Designing an antibody Fv against glycine cleavage system H protein

The target is the H protein of the glycine cleavage system from Syntrophotalea, a small carrier that shuttles reaction intermediates between enzymes. The site is largely acidic. It takes in E6 and Y8, the stretch from E17 through Q22, a strand bearing E75, L77 and E78, and the segment from K104 to L111.

Target sequence: MLFPEELYYNEDHVWIEEDGGQATIGVTEYLQDELAEALSIELPEVGTELEMGDTLATIELRQGTLEIYSPLSGEVLEANQDLTDSPDWLSSSPYEDGWIVRLKLVEADELEDLMDADNYTEFVQGEN

Starting design: VH: EVQLVESGGGLVQPGGSLRLSCAASGFTFRSSNIHWVRQAPGKGLEWVGLIWPSTGDAIYDPKFQDRATISADNSKNTAYLQMNSLRAEDTAVYYCARREDRSFAYWGQGTLVTVSS VL: DIQMTQSPSSLSASVGDRVTITCRASRDINKRLNWYQQKPGKAPKVLIYYADRLGEGVPSRFSGSGSGTDYTLTISSLQPEDFATYYCLQDRPFSYTFGQGTKVEIK

Here is the predicted structure of the unmutated complex.
């Protein structure tokens, strides 16, 4: 698996594209086999205030649910409503069409705990 | 095409105020963030602050916090910088700028403010 | 508040010279550093972002390096169009600090 170099990552396999305190959030292709079974996604409302670790989305799978936890504290600026019609983009286009939310960040120090692509690649290899 | 155009510069007396405009086009203004950066003649660049047009929230460098106000009008795709209690040291070219790909990729041409008696 | 110390403040160089410019942050900025070029009467133009990544359309003679607090811009072979003023920027949200600038002049 190749992970885009311009993104940040966490141990929950969430990717973050951050610039100027605005972040686009999605899930990496590490989860693609599970997400191929996605039936629907429940998205947050614009204006929702999240703390790091809060559920930002819930994905219904054929056999259960997957909760996606926010990697950062922030206010939801936008949620990808196209995923309500095309939840398969979570697995087929995780880094492009499969983005989930955009946040306005409130705590810049939280960015210091994120991994770059090299660190995330090592993390994924260590889990194998 | 992304464009940012500043206006509103000119000659101001000490103790006066300025109100600059940054007219934006070529991107979704409401979902962006707009920054103000200034540069005194022959000097370096200095970040003033930013605004989130979607929420109306603004953040400032501490040195401007008590005399600057940044605002936005989404119906006009325009951001504003208001500064009060101007001094000679506020003489500068004022730029608005937009970030893309982890940098200030787009800048206006700047508008000159001269604070002089 | 993050302070940026850029050096030198100016330098004189000839076409073809290798030029290096440094910035030091008052604390670890995790490669959140840009380099900008500015010519008289013009807005700045980004050269490097994330310490070492080349901006769109920027010639490969420009490169960046560094981590933690110490960062360097290198021009491997100075060209006539490279005589300009260069600025570093730490861009950790929400406190953006430019270095004082380095003027590169013809010798």
């Amino acid at each position: 698996m190749l992970f885009p170099e311009e993104l940040y990552y966490n141990e929950d396999h969430v990717w973050i594209e951050e610039d100027g305190g605005q972040a686009t959030i999605g899930v990496t292709e590490y989860l693609q086999d599970e997400l191929a079974e996605a039936l629907s996604i429940e998205l947050p409302e614009v204006g929702t205030e999240l703390e790091m670790g809060d559920t930002l989305a819930t994905i219904e799978l054929r056999q259960g649910t997957l909760e996606i936890y926010s990697p950062l504290s922030g206010e939801v600026l936008e949620a990808n409503q196209d995923l309500t019609d095309s939840p398969d983009w979570l697995s087929s286009s995780p880094y492009e069409d499969g983005w989930i939310v955009r946040l306005k960040l409130v705590e810049a120090d939280e960015l210091e705990d994120l991994m770059d692509a090299d660190n995330y690649t090592e993390f994924v290899q260590g889990e194998n | 095409e992304v464009q940012l155009v500043e206006s509103g510069g000119g000659l101001v007396q000490p103790g006066g105020s300025l109100r600059l405009s940054c007219a934006a086009s070529g991107f979704t203004f409401r979902s962006s963030n707009i920054h103000w950066v200034r540069q005194a003649p022959g000097k370096g660049l200095e970040w003033v602050g930013l605004i989130w047009p979607s929420t109306g929230d603004a953040i400032y460098d501490p040195k401007f916090q008590d005399r600057a106000t940044i605002s936005a009008d989404n119906s006009k795709n325009t951001a504003y910088l208001q500064m009060n209690s101007l001094r000679a040291e506020d003489t500068a070219v004022y730029y608005c700028a937009r970030r893309e790909d982890r940098s200030f990729a787009y800048w206006g041409q700047g508008t000159l403010v001269t604070v002089s008696s | 508040d993050i302070q940026m110390t850029q050096s030198p403040s100016s330098l004189s160089a000839s076409v073809g010279d290798r030029v290096t410019i440094t910035c030091r942050a008052s604390r670890d900025i995790n490669k959140r550093l840009n380099w900008y070029q500015q010519k008289p009467g013009k807005a700045p133009k980004v050269l490097i972002y994330y310490a070492d990544r080349l901006g769109e359309g920027v010639p490969s003679r420009f490169s960046g390096s560094g981590s933690g607090t110490d960062y360097t811009l290198t021009i491997s072979s100075l060209q006539p169009e490279d005589f300009a003023t260069y600025y570093c920027l730490q861009d950790r949200p929400f406190s953006y600090t430019f270095g004082q600038g380095t003027k590169v002049e013809i010798k």

Binder residues carry the label VH or VL, and unlabelled residues belong to the target. Numbering runs sequentially along each chain and follows no antibody scheme. All structures and binding effects here are computed predictions, not laboratory measurements.

1. The first trial makes VH T55→I in CDR-H2, where threonine only grazes E75, L77 and K104. The substitution is predicted to enhance affinity and enters the working design. Isoleucine packs against all three residues, probably because its larger nonpolar surface suits the leucine and the hydrocarbon stems of the charged side chains. Nearby, VH S54 gains a hydrogen bond to the L77 backbone.

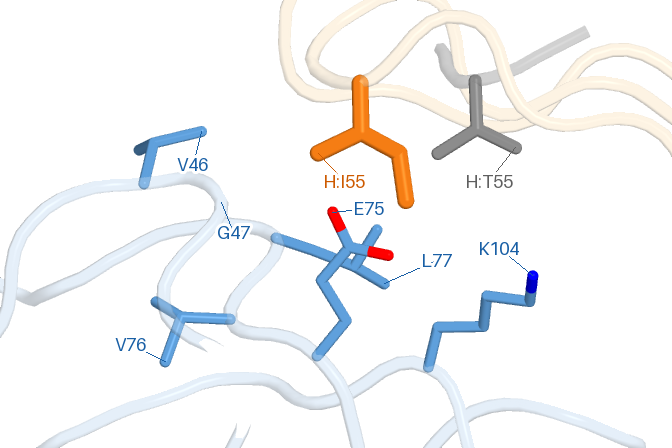
VH T55→I beside E75, L77 and K104, with the old side chain gray, the new one orange and target residues blue. The close-ups each come from a single predicted structure, whose polar contacts are dashed; some don't hold up in repeat predictions, and the text doesn't count them.

2. VL Y96→F removes the hydroxyl from a CDR-L3 ring that rests on G20. In a word, the prediction is better, and the substitution is kept. Phenylalanine rests on the same glycine, so the contacts do not explain the gain.

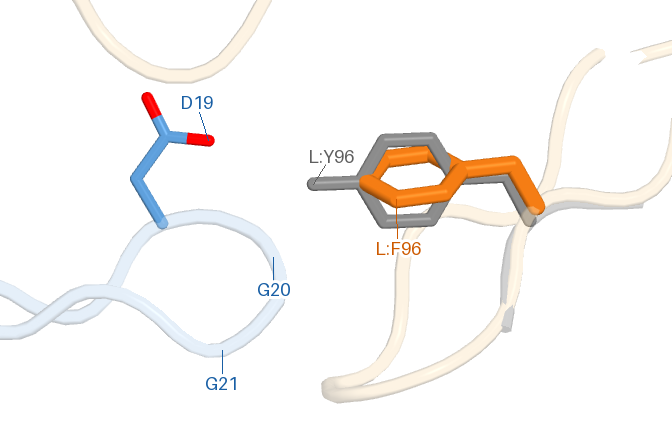
VL Y96→F near D19, G20 and G21.

3. VH D57→K reverses the charge of a CDR-H2 aspartate that forms a salt bridge with K104 while lying close to the acidic E75. The binder's predicted grip loosens greatly, and the working design stands. No reliable pose emerges. Lysine might suit E75, but it gives up the bridge and would put a positive charge beside K104, which seems to matter more.

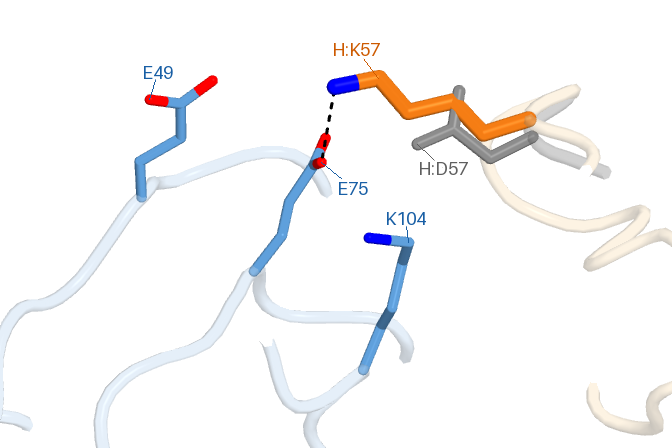
VH D57→K with E49, E75 and K104.

4. This trial pairs VH W52→L with the reversion VL F96→Y. The CDR-H2 tryptophan hydrogen-bonds to Q22 and packs on L77 and K104, while the phenylalanine lies on G20. The variant is predicted to bind far more loosely and is set aside. It cannot be placed on the target with confidence. Since tyrosine was compatible with a bound pose earlier, suspicion falls on the loss of tryptophan, though the pair does not isolate it.

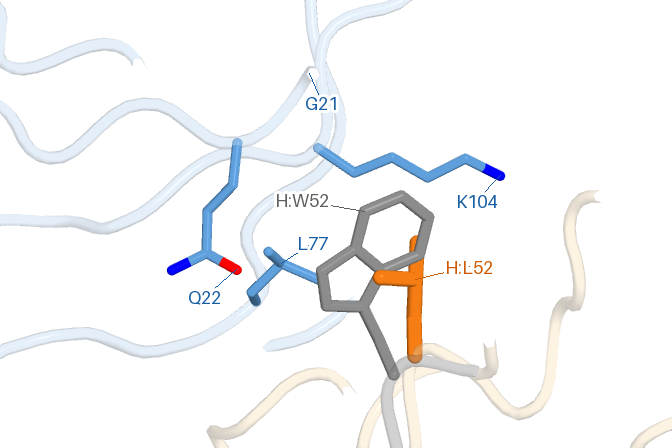
VH W52→L, laid onto the earlier design's pose, with G21, Q22, L77 and K104.

5. VH D57→E and VH R99→K each preserve a charge. The aspartate bridges to K104, and the CDR-H3 arginine to D19. The pair is classed as about neutral for predicted affinity and is not adopted. Both salt bridges survive, suggesting that charge counts for more than exact shape at these positions.

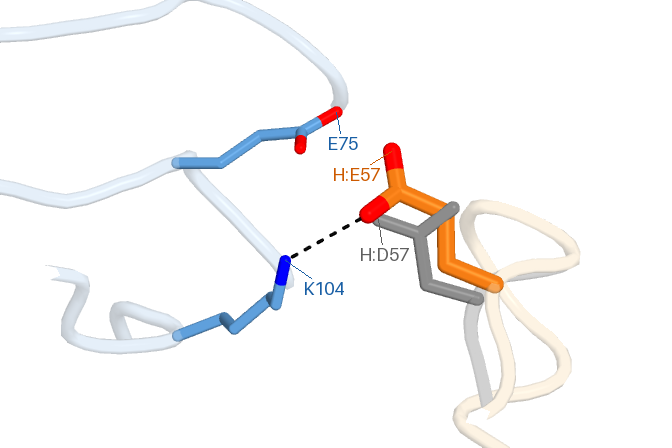
VH D57→E beside E75 and K104.

6. VH W52→N puts a small amide in place of the ring that meets Q22, L77 and K104. The computed verdict is far worse, so tryptophan stays. No dependable pose is found. Asparagine can donate a hydrogen bond, but probably lacks the reach and broad face that let tryptophan bond and pack at once.

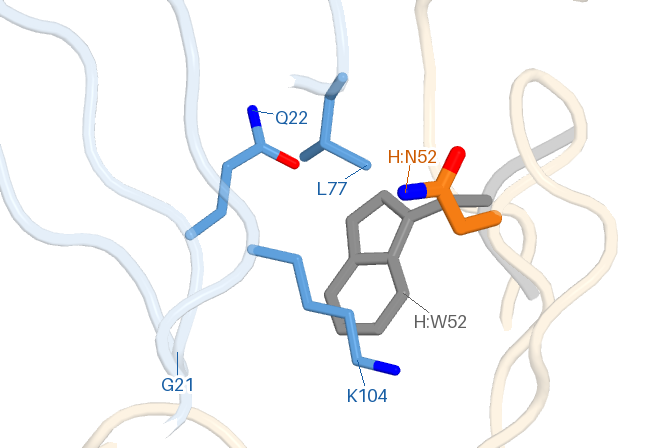
VH W52→N, laid onto the earlier design's pose, with G21, Q22, L77 and K104.

7. VH R102→S shortens a CDR-H3 residue that packs on E6 and D19, hydrogen-bonds to the E6 backbone, and bonds to D19 through its own backbone. The modelled grip loosens, and serine is dropped. Only the backbone bond to D19 remains. The position appears to need a side chain large enough to pack against the target.

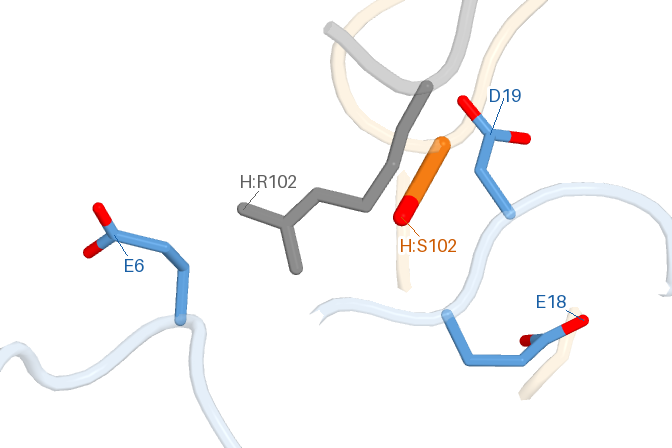
VH R102→S with E6, E18 and D19.

8. VL P93→I replaces a CDR-L3 proline that packs on E18, G21 and L111. This sequence is expected to bind about as tightly as the working design, which retains proline. Isoleucine makes no lasting contact, and VL F94 loses its packing on L105. The contacts do not explain why these losses cost so little.

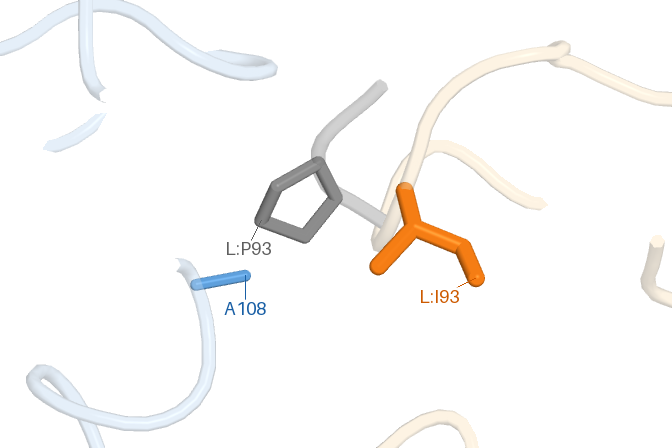
VL P93→I near A108, with the old binder laid onto the new pose.

9. VH S31→N in CDR-H1 comes with VL R92→H in CDR-L3. The serine packs on E78, and the arginine forms a salt bridge with E112. The pair is predicted to raise affinity, and both are carried forward. Asparagine adds a hydrogen bond to E78, while histidine gives up the bridge and just brushes A108. The new bond is a plausible contributor, but neither substitution is tested alone.

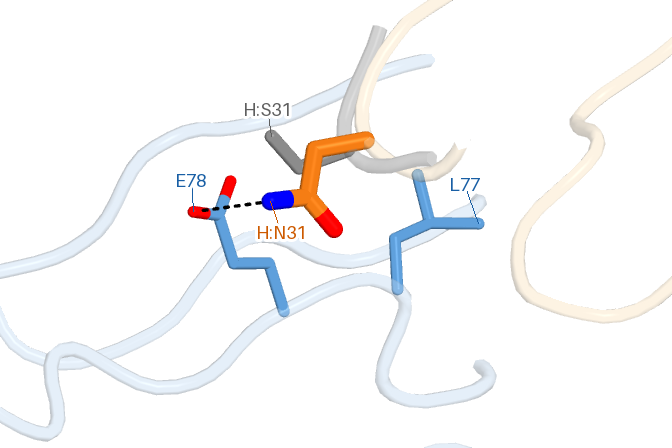
VH S31→N beside L77 and E78.

10. VH D57→K is tried on the updated working design, where the aspartate still pairs with K104 near E75. The prediction is far worse, and the substitution is discarded. Again there is no trustworthy pose, consistent with a need for negative charge opposite K104.

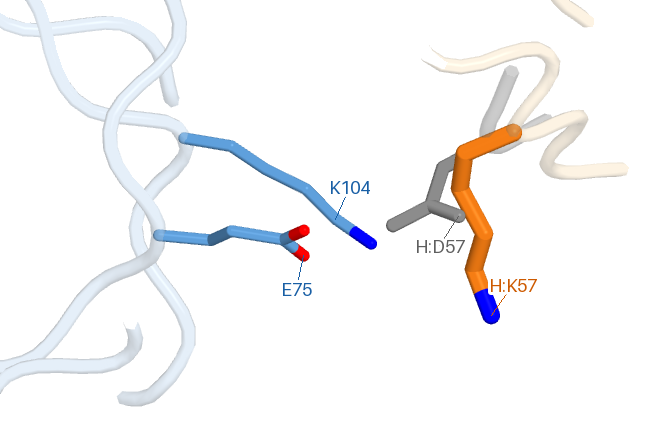
VH D57→K, laid onto the earlier design's pose, with E75 and K104.

11. VH N31→D adds a charge to the residue that bonds to E78, and VH D57→Q removes the charge that pairs with K104. The computed hold weakens greatly, and neither is kept. The pose shifts, leaving the aspartate only skimming Q22, L77 and K104, and the glutamine skimming V106. Repulsion from E78 and loss of the salt bridge could both contribute.

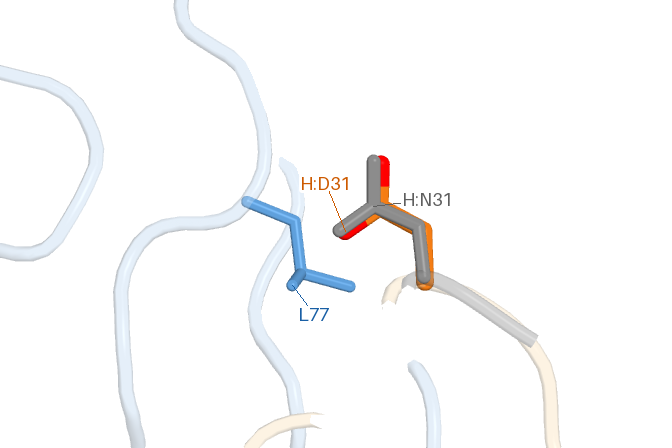
VH N31→D near L77, with the old binder laid onto the new pose.

12. VH N33→L and VH R99→L replace a CDR-H1 asparagine that hydrogen-bonds to Q22 and the arginine that bridges to D19. The variant is predicted to bind much more weakly, so the working design is unchanged. The leucines pack on G20 and D19 respectively. Nonpolar contact seems a poor substitute for the polar partners of Q22 and D19, though the cost cannot be divided between the two substitutions.

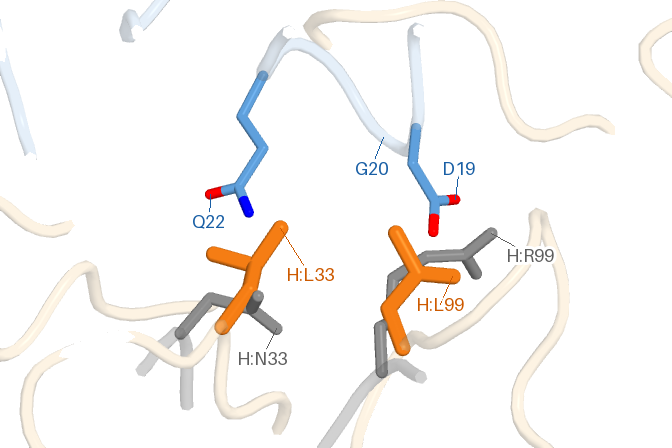
VH N33→L and VH R99→L with D19, G20 and Q22.

13. VH I55→D puts an acid where isoleucine packs on E75, L77 and K104. Predicted affinity falls, and isoleucine stays. Aspartate does form a salt bridge with K104, but it sits near the like charge of E75 and loses the packing. The hydrogen bonds from VH N31 to E78 and VH N33 to Q22 also disappear. As with threonine, a small polar residue seems to serve this patch less well than a nonpolar one.

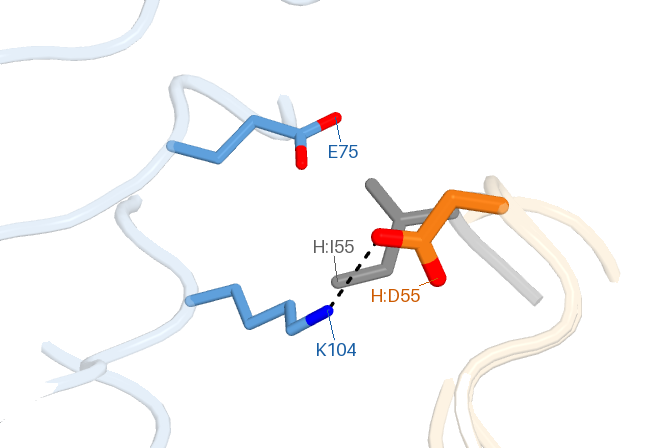
VH I55→D beside E75 and K104, with the old binder laid onto the new pose.

14. VH N31→T is combined with VL R32→K in CDR-L1. The asparagine bonds to and packs on E78, and the arginine hydrogen-bonds to Y8 and bridges to E18. In a word, the prediction is neutral, and neither is adopted. Threonine keeps the packing and lysine the bridge, while both hydrogen bonds go. Those bonds may be dispensable, which cautions against crediting the gain in trial 9 to the E78 bond alone.

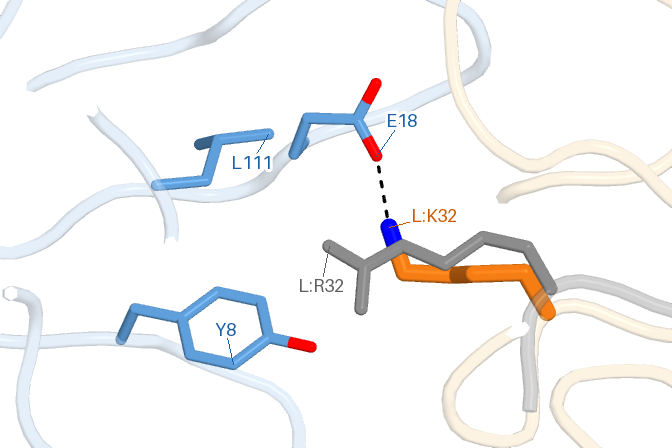
VL R32→K with Y8, E18 and L111.

15. VH R102→Y comes with VL Y50→L in CDR-L2. In the working design the arginine now contacts just D19, and VL Y50 hydrogen-bonds to Y8. The modelled grip tightens, and both join the working design. The new tyrosine packs on E6, E17 and D19, bonds to the E6 backbone and keeps the backbone bond to D19. Leucine loses the Y8 bond and scarcely reaches E6. The broad ring contact may explain the gain, but its share is not isolated.

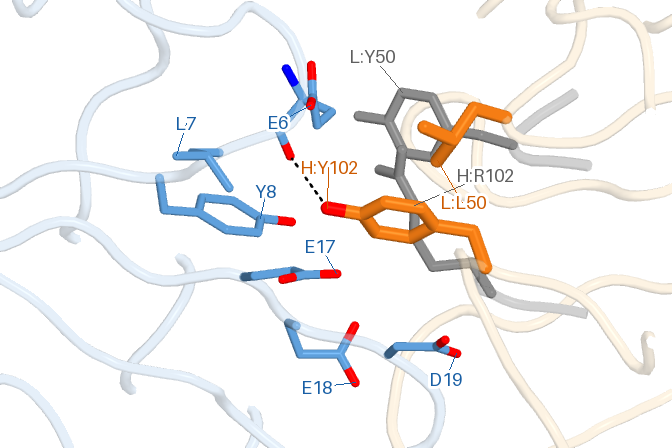
VH R102→Y and VL Y50→L with E6, Y8 and E17 through D19.

16. VH Y102→R is paired with VL R32→H. The tyrosine lies across E6, E17 and D19, and the arginine bridges to E18 and bonds to its backbone. Predicted binding is about as tight as before, so the working design stands. The restored VH arginine packs on E6 and D19 and bridges to E6 and E17, while histidine holds E18 by a hydrogen bond alone. Gains and losses may cancel, or either large side chain may serve at VH 102.

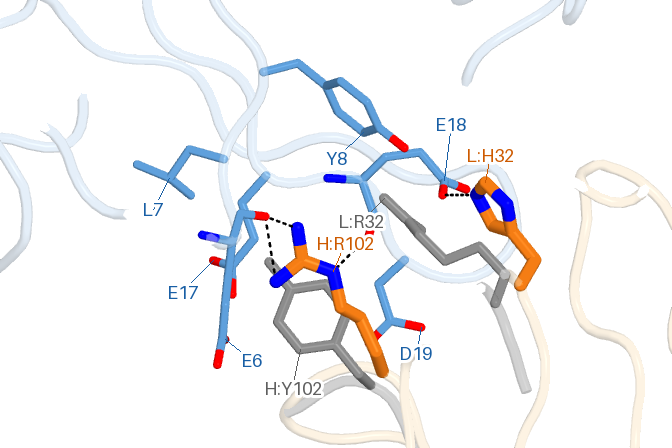
VH Y102→R and VL R32→H with E6, Y8 and E17 through D19.

The best design overall comes from trial 15. It carries VH S31→N, T55→I and R102→Y, together with VL Y50→L, R92→H and Y96→F. It is predicted to bind far better than the start, and its interface is modelled with confidence.

Final design: VH: EVQLVESGGGLVQPGGSLRLSCAASGFTFRNSNIHWVRQAPGKGLEWVGLIWPSIGDAIYDPKFQDRATISADNSKNTAYLQMNSLRAEDTAVYYCARREDYSFAYWGQGTLVTVSS VL: DIQMTQSPSSLSASVGDRVTITCRASRDINKRLNWYQQKPGKAPKVLIYLADRLGEGVPSRFSGSGSGTDYTLTISSLQPEDFATYYCLQDHPFSFTFGQGTKVEIK

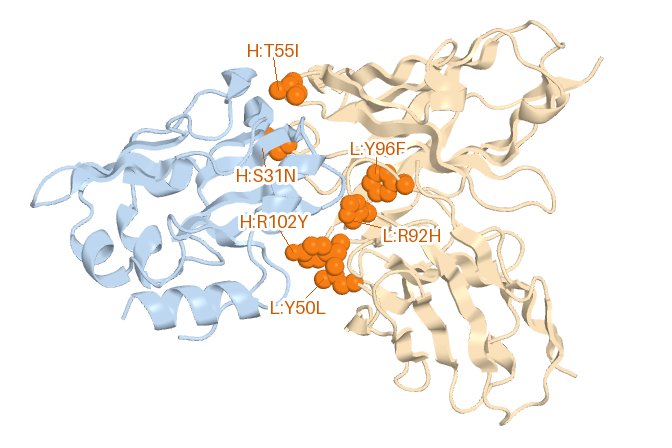
The final complex, with the target pale blue, the binder pale orange and side chains that differ from the start as orange spheres.

The predictions favor a CDR-H2 built around the target's L77 and K104: tryptophan at VH 52, a nonpolar residue such as isoleucine at VH 55, and an acid at VH 57. In CDR-H3 they favor a positive charge at VH 99 facing D19, and a large side chain, tyrosine or arginine, at VH 102 beside E6. Uncharged polar residues suit VH 31 near E78 and VH 33 near Q22, though that evidence comes from paired substitutions. On the light chain, phenylalanine is preferred to tyrosine at VL 96 over G20, and every residue tried at VL 32 keeps a polar link to E18.

The predictions argue against shrinking VH 52 or VH 102, placing an acid at VH 55, or replacing the polar residues at VH 33 and VH 99 together with leucine. Although the site is largely acidic, they strongly disfavor lysine at VH 57, where the partner to satisfy appears to be the target's K104.